The target is a bacterial HIT domain-containing protein.

Target sequence: MIDFNQIPKERIIFNNELFFIIKDKFPVSPGHLLIISKGIKKDFFELSLEEKEKLPKMIDKAKQLIKQEYNPDGYNIGMNCGDSAGQTVFHFHCHIIPRYKGDMDNPRGGVRGVIPSKRKY

Starting binder sequence: MIDDVPYTEEDWDRLRGVAAYFMGKRPDEVSNEEVEEVIREKGKNPEVREALEEKAEELEREGKSLAEYLVSYMIMMAIEEGLR

Here is the predicted structure of the unmutated complex.
Amino acid sequence: MIDFNQIPKERIIFNNELFFIIKDKFPVSPGHLLIISKGIKKDFFELSLEEKEKLPKMIDKAKQLIKQEYNPDGYNIGMNCGDSAGQTVFHFHCHIIPRYKGDMDNPRGGVRGVIPSKRKY
Amino acid sequence: MIDDVPYTEEDWDRLRGVAAYFMGKRPDEVSNEEVEEVIREKGKNPEVREALEEKAEELEREGKSLAEYLVSYMIMMAIEEGLR
Repeated sequence: MIDFNQIPKERIIFNNELFFIIKDKFPVSPGHLLIISKGIKKDFFELSLEEKEKLPKMIDKAKQLIKQEYNPDGYNIGMNCGDSAGQTVFHFHCHIIPRYKGDMDNPRGGVRGVIPSKRKY
Repeated sequence: MIDDVPYTEEDWDRLRGVAAYFMGKRPDEVSNEEVEEVIREKGKNPEVREALEEKAEELEREGKSLAEYLVSYMIMMAIEEGLR
């Protein structure tokens, strides 16, 4: 189990038996949160069945927490699994990134932008 | 004290991933010797060293794995520095 004593308590905005939610230290957008497993798991595919079953409710919870301070127009939700996908810290975390009208010129494509030349279609 | 920790192959794999983050490398580019260097460098901080020494004594008394604790501690340092 992960020991969070090193994370400032003000960054931890929710925690339960399987996950905790923190404010991203380098947010992409206002309200960017991370859902982090307490179990030592590299990525989504290492999560237990119970962890996988509980993750959607954690995503809902993260959205609720964001809406207490912010008024997003949309969200990108994602996980980087493996270094080929850009993962750099090999412990499960799910990004919840609020989106706001006008935050980029042409957001069409969304998560396709992980390969920038393929984003637009 | 923290020397000769009996890491499993899974522990080494986790630690190479953490060390890769701190070194700005890919995980498959990190040797176990480099892992040990990263751990040693982090242990130069007196507060970190003291906390780890106290925990090691506690875990030994309880018959619990120091290796697992060190893996989680290193992961938390990477998390605190900033997941991206």

All structures and changes in binding described here are computed predictions, not measurements.

## Variant 1

Q: Would changing binder Arg26 to His and Glu81 to Trp give me a better binder than the starting design?

A: No, a worse one is predicted. His26 hydrogen-bonds to and rests against target Asp83 but gives up arginine's salt bridge, a plausible cost. Trp81, like the glutamate, only grazes target Lys25 and Phe26. The starting design remains the running best.

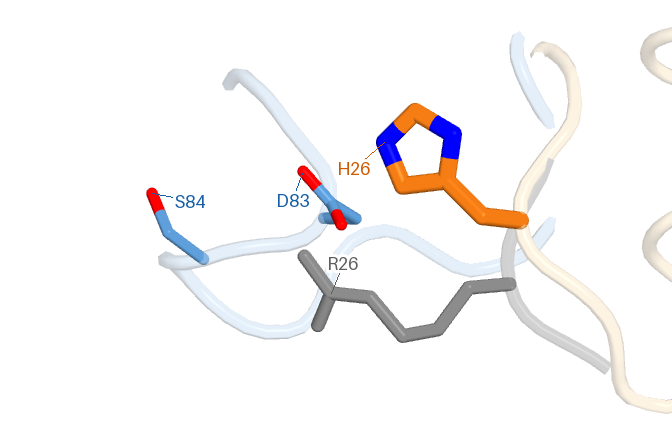
Arg26 to His beside target Asp83 and Ser84, with the old side chain gray, the new one orange and target residues blue. Throughout, dashed lines are the polar contacts of just the one model drawn; the discussion ignores those that don't recur across predictions.

## Variant 2

Q: After changing Tyr73 to Phe and Met76 to Ala, does the binder bind more or less avidly?

A: Apparently neither; predicted binding is about the same. Phe73 still lies against target Gln6. Ala76 trades methionine's contacts with target Ile2, Asp3, Phe4 and Ile7 for one with Gln6, while binder Ser72 gains a hydrogen bond to the backbone of target Met1. The methionine seems dispensable despite its reach. Neither change is kept.

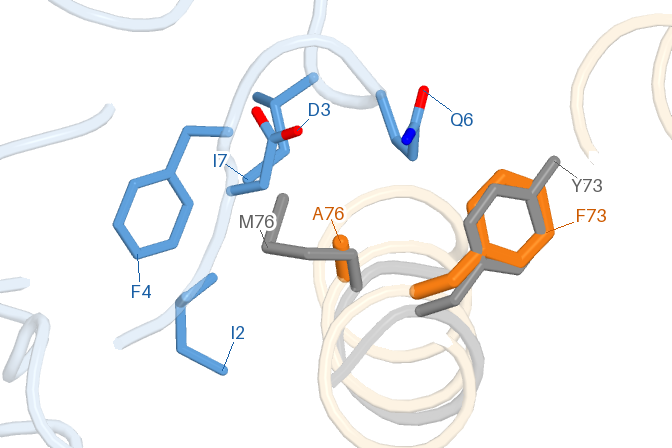
Met76 to Ala and Tyr73 to Phe, with target Ile2, Asp3, Phe4, Gln6 and Ile7.

## Variant 3

Q: Does changing binder Met76 to Asp, Ile79 to Leu and Glu80 to Asp improve complementarity with the target?

A: No, predicted binding worsens greatly, and the changes are dropped. The binder cannot be placed reliably, so any explanation is tentative. Asp76 may bring charge among hydrophobic target residues, and the shorter Asp80 may miss the salt bridge to target Lys25.

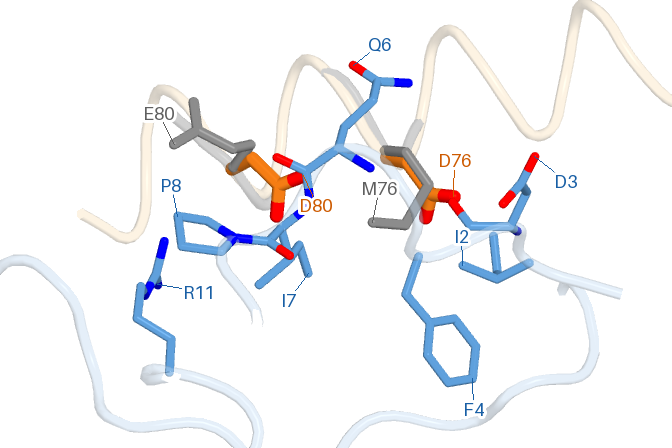
Glu80 to Asp and Met76 to Asp, laid onto the earlier design's pose near target Ile2, Phe4, Ile7, Pro8 and Arg11.

## Variant 4

Q: Claim: changing binder Arg14 to His and Met76 to Gly improves on the running best. Agree or disagree?

A: Agree, it is predicted to bind better. His14 stays against target Ile40 and Lys42, losing a salt bridge to target Glu46 but removing a positive charge beside that lysine. Gly76 sheds methionine's packing, while binder Val71 reaches target Ile40 and binder Ser72 hydrogen-bonds to the backbone of target Met1. Less repulsion or a closer fit could explain the gain. This becomes the running best.

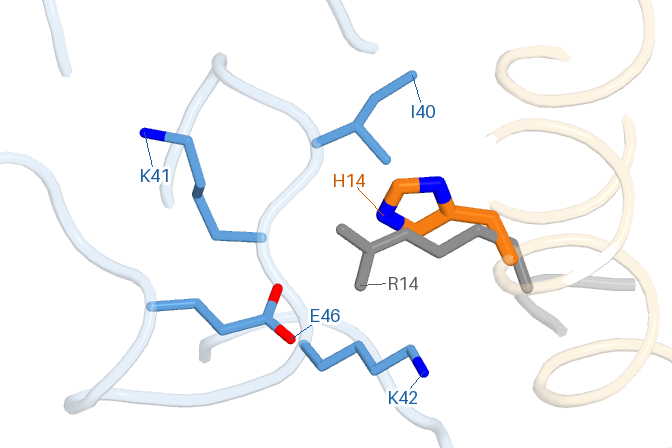
Arg14 to His, with target Ile40, Lys41, Lys42 and Glu46.

## Variant 5

Q: Does changing binder Gly43 to Ala and Tyr73 to Phe leave binding unchanged?

A: Yes, essentially unchanged in the prediction. Position 43 has no stable contact with the target either way. Phe73 preserves the packing and backbone hydrogen bond with target Gln6, suggesting that tyrosine's hydroxyl adds little. The running best stands.

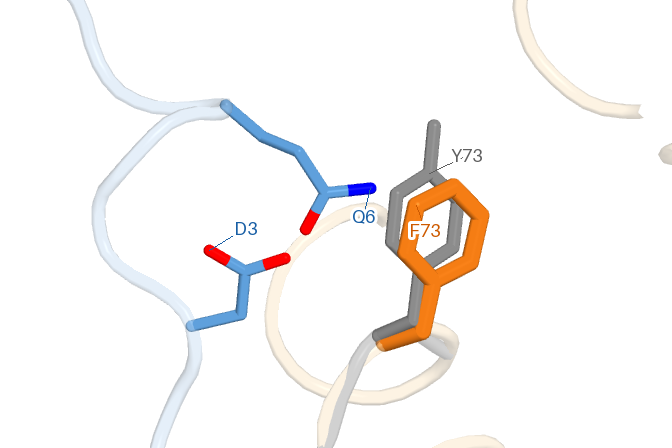
Tyr73 to Phe, with target Asp3 and Gln6.

## Variant 6

Q: Would ordering the binder with Gly76 to Leu and Met77 to Ser give me a better one than I have now?

A: No, it is expected to be worse. Leu76 reaches target Ile2, Asp3, Gln6 and Ile7, but binder positions 73 and 77 lose their backbone hydrogen bonds to target Gln6, and binder Glu80 loses its own to target Arg11. Bulk at 76 may displace the helix, though Ser77 could also contribute. Neither change is kept.

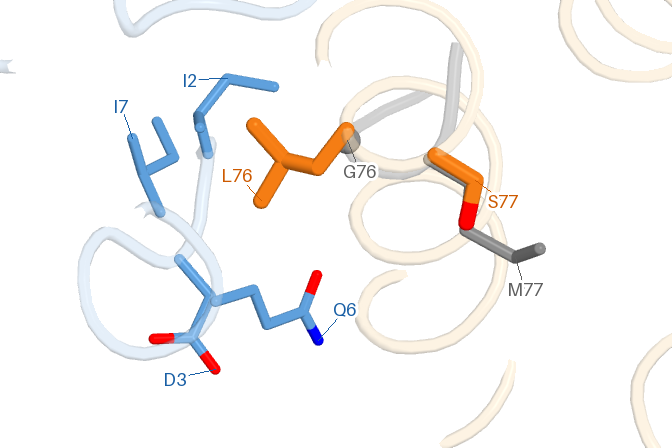
Gly76 to Leu and Met77 to Ser, with target Ile2, Asp3, Gln6 and Ile7.

## Variant 7

Q: After changing Tyr21 to Phe, Tyr73 to Phe and Leu83 to Pro, does the binder bind more or less avidly?

A: More avidly, the prediction suggests. Phe21 still covers target Thr88 and Val89, and Phe73 holds target Gln6. Pro83 retains target Leu34, Val89 and His93 but loses Ile36. Nearby, binder Ile79 gains contact with target His91, and binder Glu80 with target Ile7. Since Phe73 looked neutral earlier, Phe21 or Pro83 is the likelier cause. All three enter the running best.

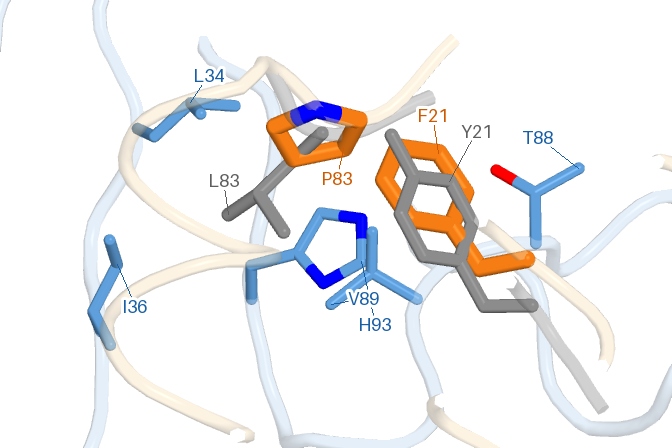
Leu83 to Pro and Tyr21 to Phe, with target Leu34, Ile36, Thr88, Val89 and His93.

## Variant 8

Q: Does changing binder Gly43 to Ala and Arg84 to Leu improve complementarity at the interface?

A: Yes, modelled binding improves. Arg84 makes a backbone hydrogen bond to target Thr88, whereas Leu84 settles against target Leu34, Val89 and His93, and binder Pro83 shifts to target Phe26. Ala43 makes no lasting contact and looked neutral before, so leucine's fit to this largely hydrophobic patch probably explains the gain. Both changes carry forward.

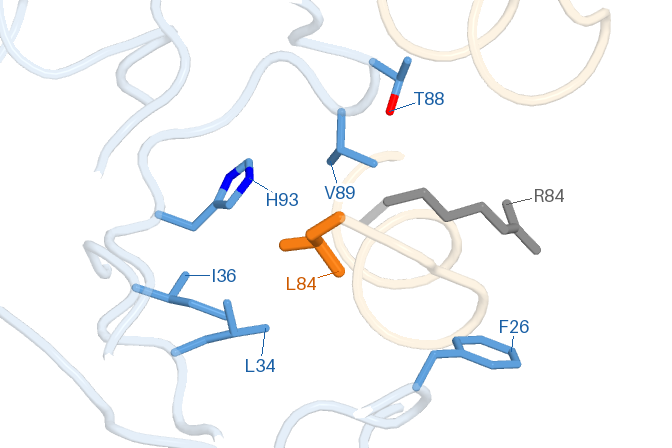
Arg84 to Leu, with target Phe26, Leu34, Thr88, Val89 and His93.

## Variant 9

Q: Claim: changing binder Met77 to Leu, Glu80 to Phe and Leu84 to Arg beats the running best. Agree or disagree?

A: Disagree; it is predicted to bind worse. Phe80 forfeits the salt bridge to target Lys25, and Leu77 touches target Gln6 without the former backbone hydrogen bond. Arg84 leaves the patch around target Leu34, which binder Pro83 reoccupies. Any of these could hurt, and none is kept.

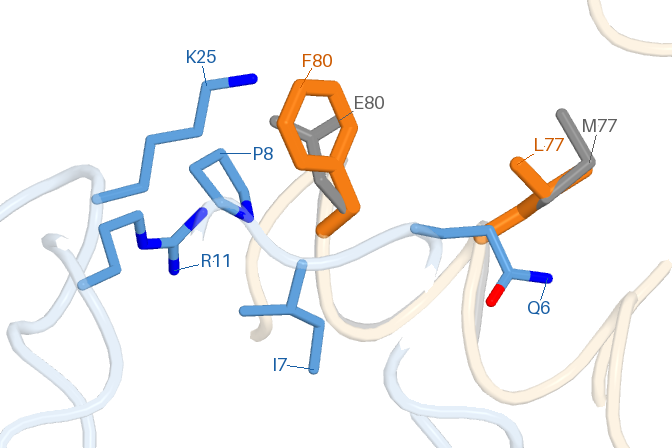
Glu80 to Phe and Met77 to Leu, with target Gln6, Ile7, Pro8, Arg11 and Lys25.

## Variant 10

Q: Does changing only binder Met77 to Leu and Leu84 to Arg leave binding unchanged?

A: No, computed binding goes down. Arg84 abandons target Leu34, Val89 and His93 for Phe26, and binder position 77 again loses its hydrogen bond to target Gln6. The pair is costly even with Glu80 intact, consistent with a preference for leucine at 84. The running best stands.

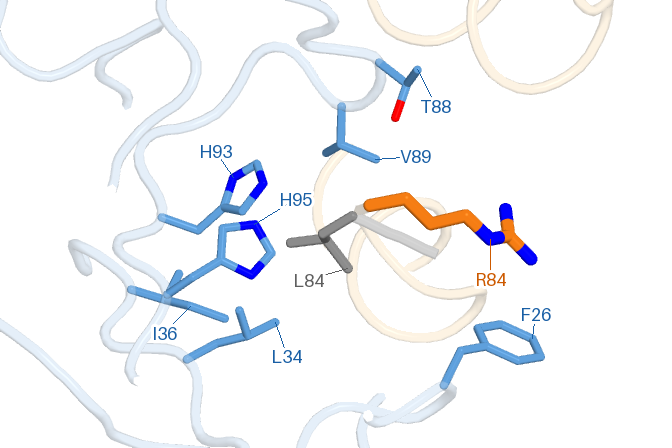
Leu84 to Arg, with target Phe26, Leu34, Val89 and His93.

## Variant 11

Q: Would changing binder Phe21 to Asn and Gly76 to His give me a better binder than I have now?

A: No, a far worse one is predicted. Asn21 hydrogen-bonds to the backbone of target Thr88 but loses the ring's contact with target Val89. His76 meets target Phe4 and Ile7, while hydrogen bonds from binder Tyr69 and Phe73 to target Asp3 and Gln6, respectively, disappear. Lost hydrophobic cover and crowding are both plausible causes. Both changes are dropped.

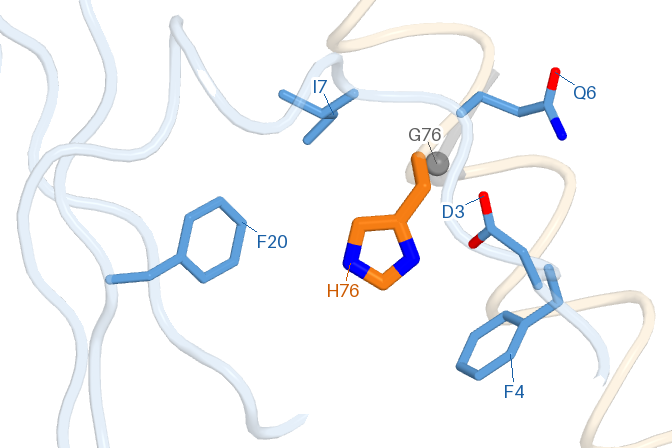
Gly76 to His, with target Asp3, Phe4, Gln6, Ile7 and Phe20.

## Variant 12

Q: After changing Ser72 to Tyr and Ile79 to Tyr, does the binder hold the target more or less avidly?

A: Much less avidly, according to the prediction. Tyr72 lies against target Ile2, Phe4 and Ile40. Tyr79 keeps isoleucine's partners, adds target Leu34 and His93, and hydrogen-bonds to His93 and the backbone of target His91. However, binder Pro27, Tyr69 and Ile75 lose target Asp83, Asp3 and Ile2, respectively. The large rings may gain contacts at the expense of the overall fit. Neither is kept.

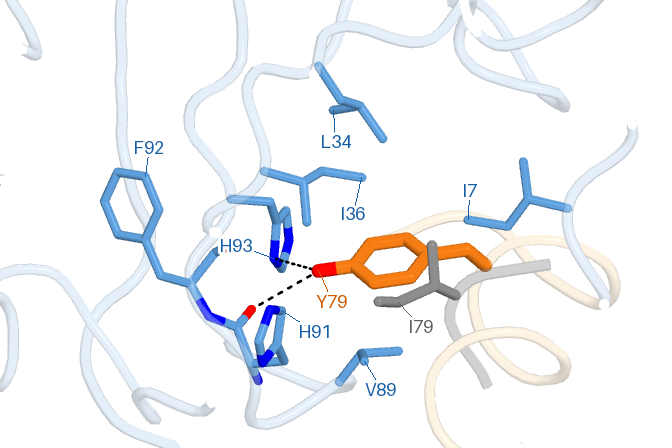
Ile79 to Tyr, with target Ile7, Leu34, Ile36, His91 and His93.

## Variant 13

Q: Does changing binder Met77 to Leu and Pro83 to His improve complementarity with the target?

A: No, predicted binding worsens. His83 keeps contact with target Phe26 and adds a backbone hydrogen bond to target Thr88, but Leu77 loses the one to target Gln6. Every variant with Leu77 has fared worse, which casts suspicion on it, although proline's rigidity may also matter. The running best stands.

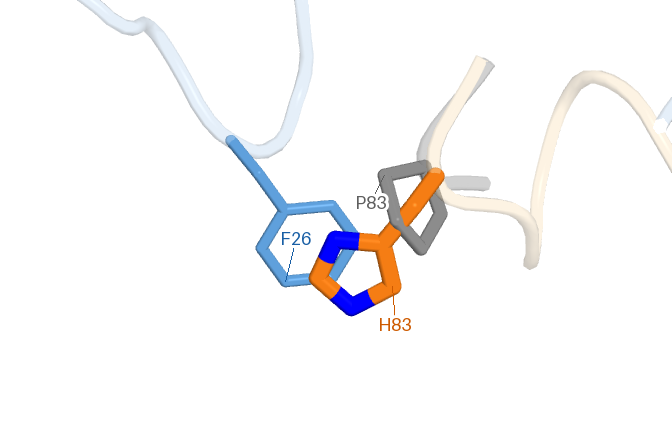
Pro83 to His, with target Phe26.

## Variant 14

Q: Claim: changing binder Phe73 to Ser and Ile75 to Met makes a better binder than the running best. Agree or disagree?

A: Disagree; it is predicted to be about equal. Ser73 hydrogen-bonds to target Gln6, and binder Met77 takes up packing there. Met75 keeps target Ile2 and His91 and adds Phe90, while binder Tyr69 loses its hydrogen bond to target Asp3. Gains and losses may cancel, and neither change is adopted.

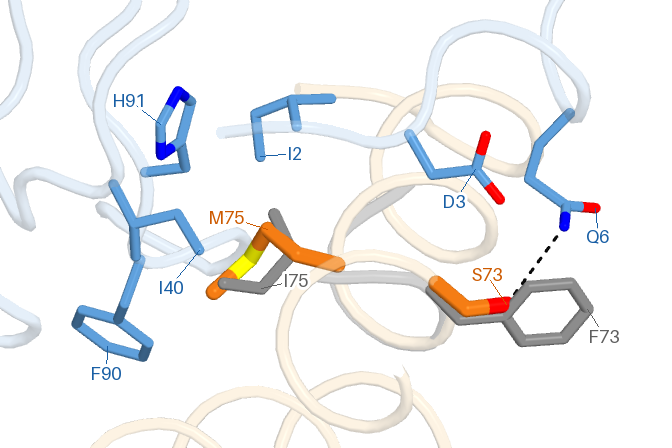
Ile75 to Met and Phe73 to Ser, with target Ile2, Gln6, Phe90 and His91.

## Variant 15

Q: Does changing binder Asp13 to Leu and Phe21 to Leu leave binding unchanged?

A: No, predicted binding falls sharply. Leu13 cannot form the salt bridge to target Lys42, and binder His14 also loses touch with that lysine. Leu21 still contacts target Thr88 and Val89, so the lost charge pair is the more visible explanation, though leucine may be a poor substitute for the ring. Both changes are dropped.

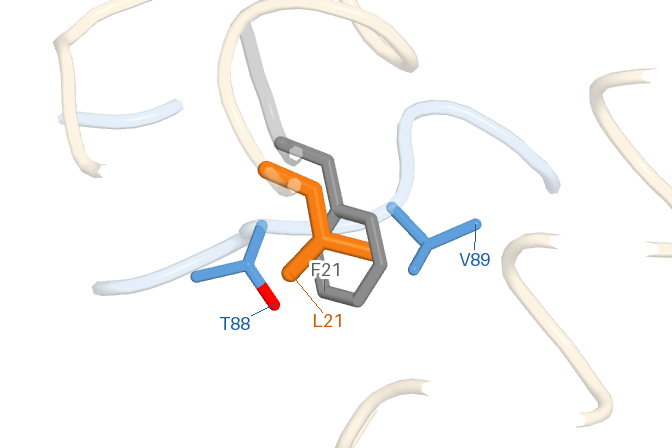
Phe21 to Leu, with target Thr88 and Val89.

## Variant 16

Q: Would ordering the binder with Ile79 to Met and Leu84 to His give me a better one?

A: No, it is expected to be far worse. Met79 loses target Ile7 and reaches Val89 and His93, while binder Ala78 loses target Val89. His84 gains a backbone hydrogen bond to target His95 but also gives up that valine. A flexible chain and a more polar ring may suit this surface less well than branched hydrocarbons. Neither is kept.

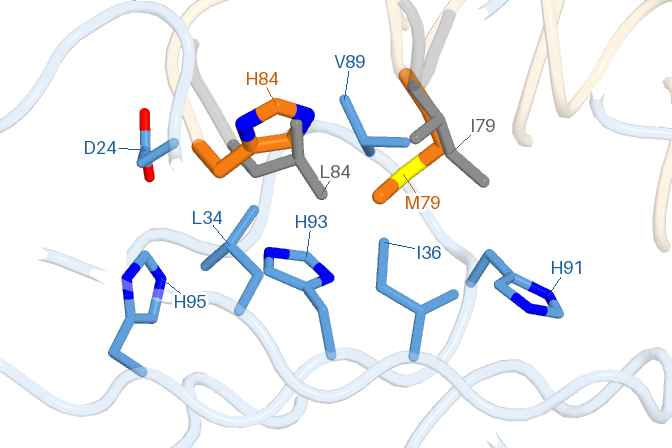
Ile79 to Met and Leu84 to His, with target Leu34, Ile36, Val89, His91, His93 and His95.

## Variant 17

Q: After changing Phe73 to Thr and Glu81 to Tyr, does the binder bind more or less avidly?

A: Far less avidly, in the prediction. Thr73 touches target Gln6 but loses the backbone hydrogen bond, and Tyr81, like the glutamate, only brushes target Lys25 and Phe26. Binder Ile79 loses target His91, and binder Glu80 loses target Ile7 and Arg11. The helix may shift, but the contacts do not reveal which change is responsible. Both are dropped.

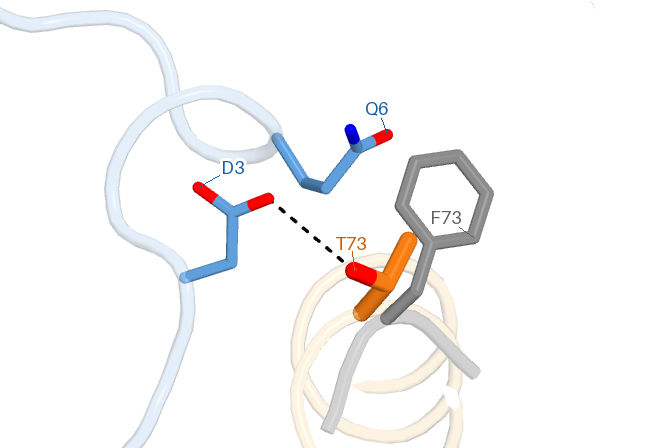
Phe73 to Thr, with target Asp3 and Gln6.

## What the target wants

The overall best is variant 8, predicted to bind far better than the starting design. It carries Arg14 to His, Tyr21 to Phe, Gly43 to Ala, Tyr73 to Phe, Met76 to Gly, Leu83 to Pro and Arg84 to Leu.

Final binder sequence: MIDDVPYTEEDWDHLRGVAAFFMGKRPDEVSNEEVEEVIREKAKNPEVREALEEKAEELEREGKSLAEYLVSFMIGMAIEEGPL

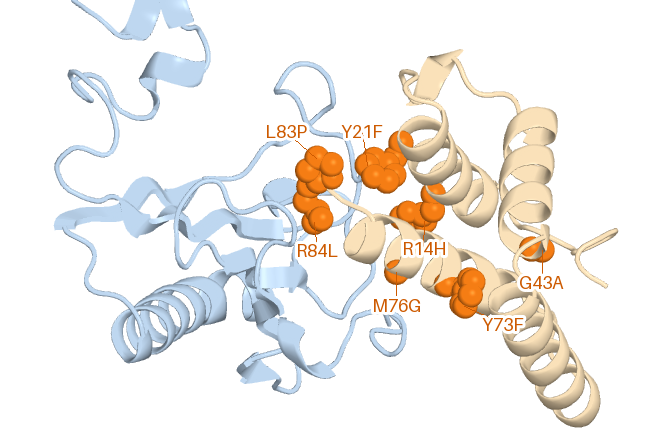
The whole final complex, with the target pale blue, the binder pale orange and side chains that differ from the start as orange spheres.

Because the changes come in groups, preferences at single positions are inferences. The predictions favor a hydrophobic center: binder Ile79 against target Ile7, Ile36 and His91, binder Leu84 against target Leu34, Val89 and His93, and binder Phe21 over target Thr88 and Val89. Binder Pro83 extends this to target Phe26.

Around that center, they favor salt bridges from binder Asp13, Arg26 and Glu80 to target Lys42, Asp83 and Lys25, respectively, with histidine rather than arginine at binder position 14. Binder Gly76 and Met77 appear to help the helix keep its backbone hydrogen bonds to target Gln6. Binder position 73 accepts Tyr or Phe, and also Ser when Met replaces Ile75.

The predictions argue against bulk or charge at binder position 76, tyrosines at 72 and 79 together, aromatic rings at 81, and Arg or His at 84. They do not favor extra contacts that come at the cost of the existing fit.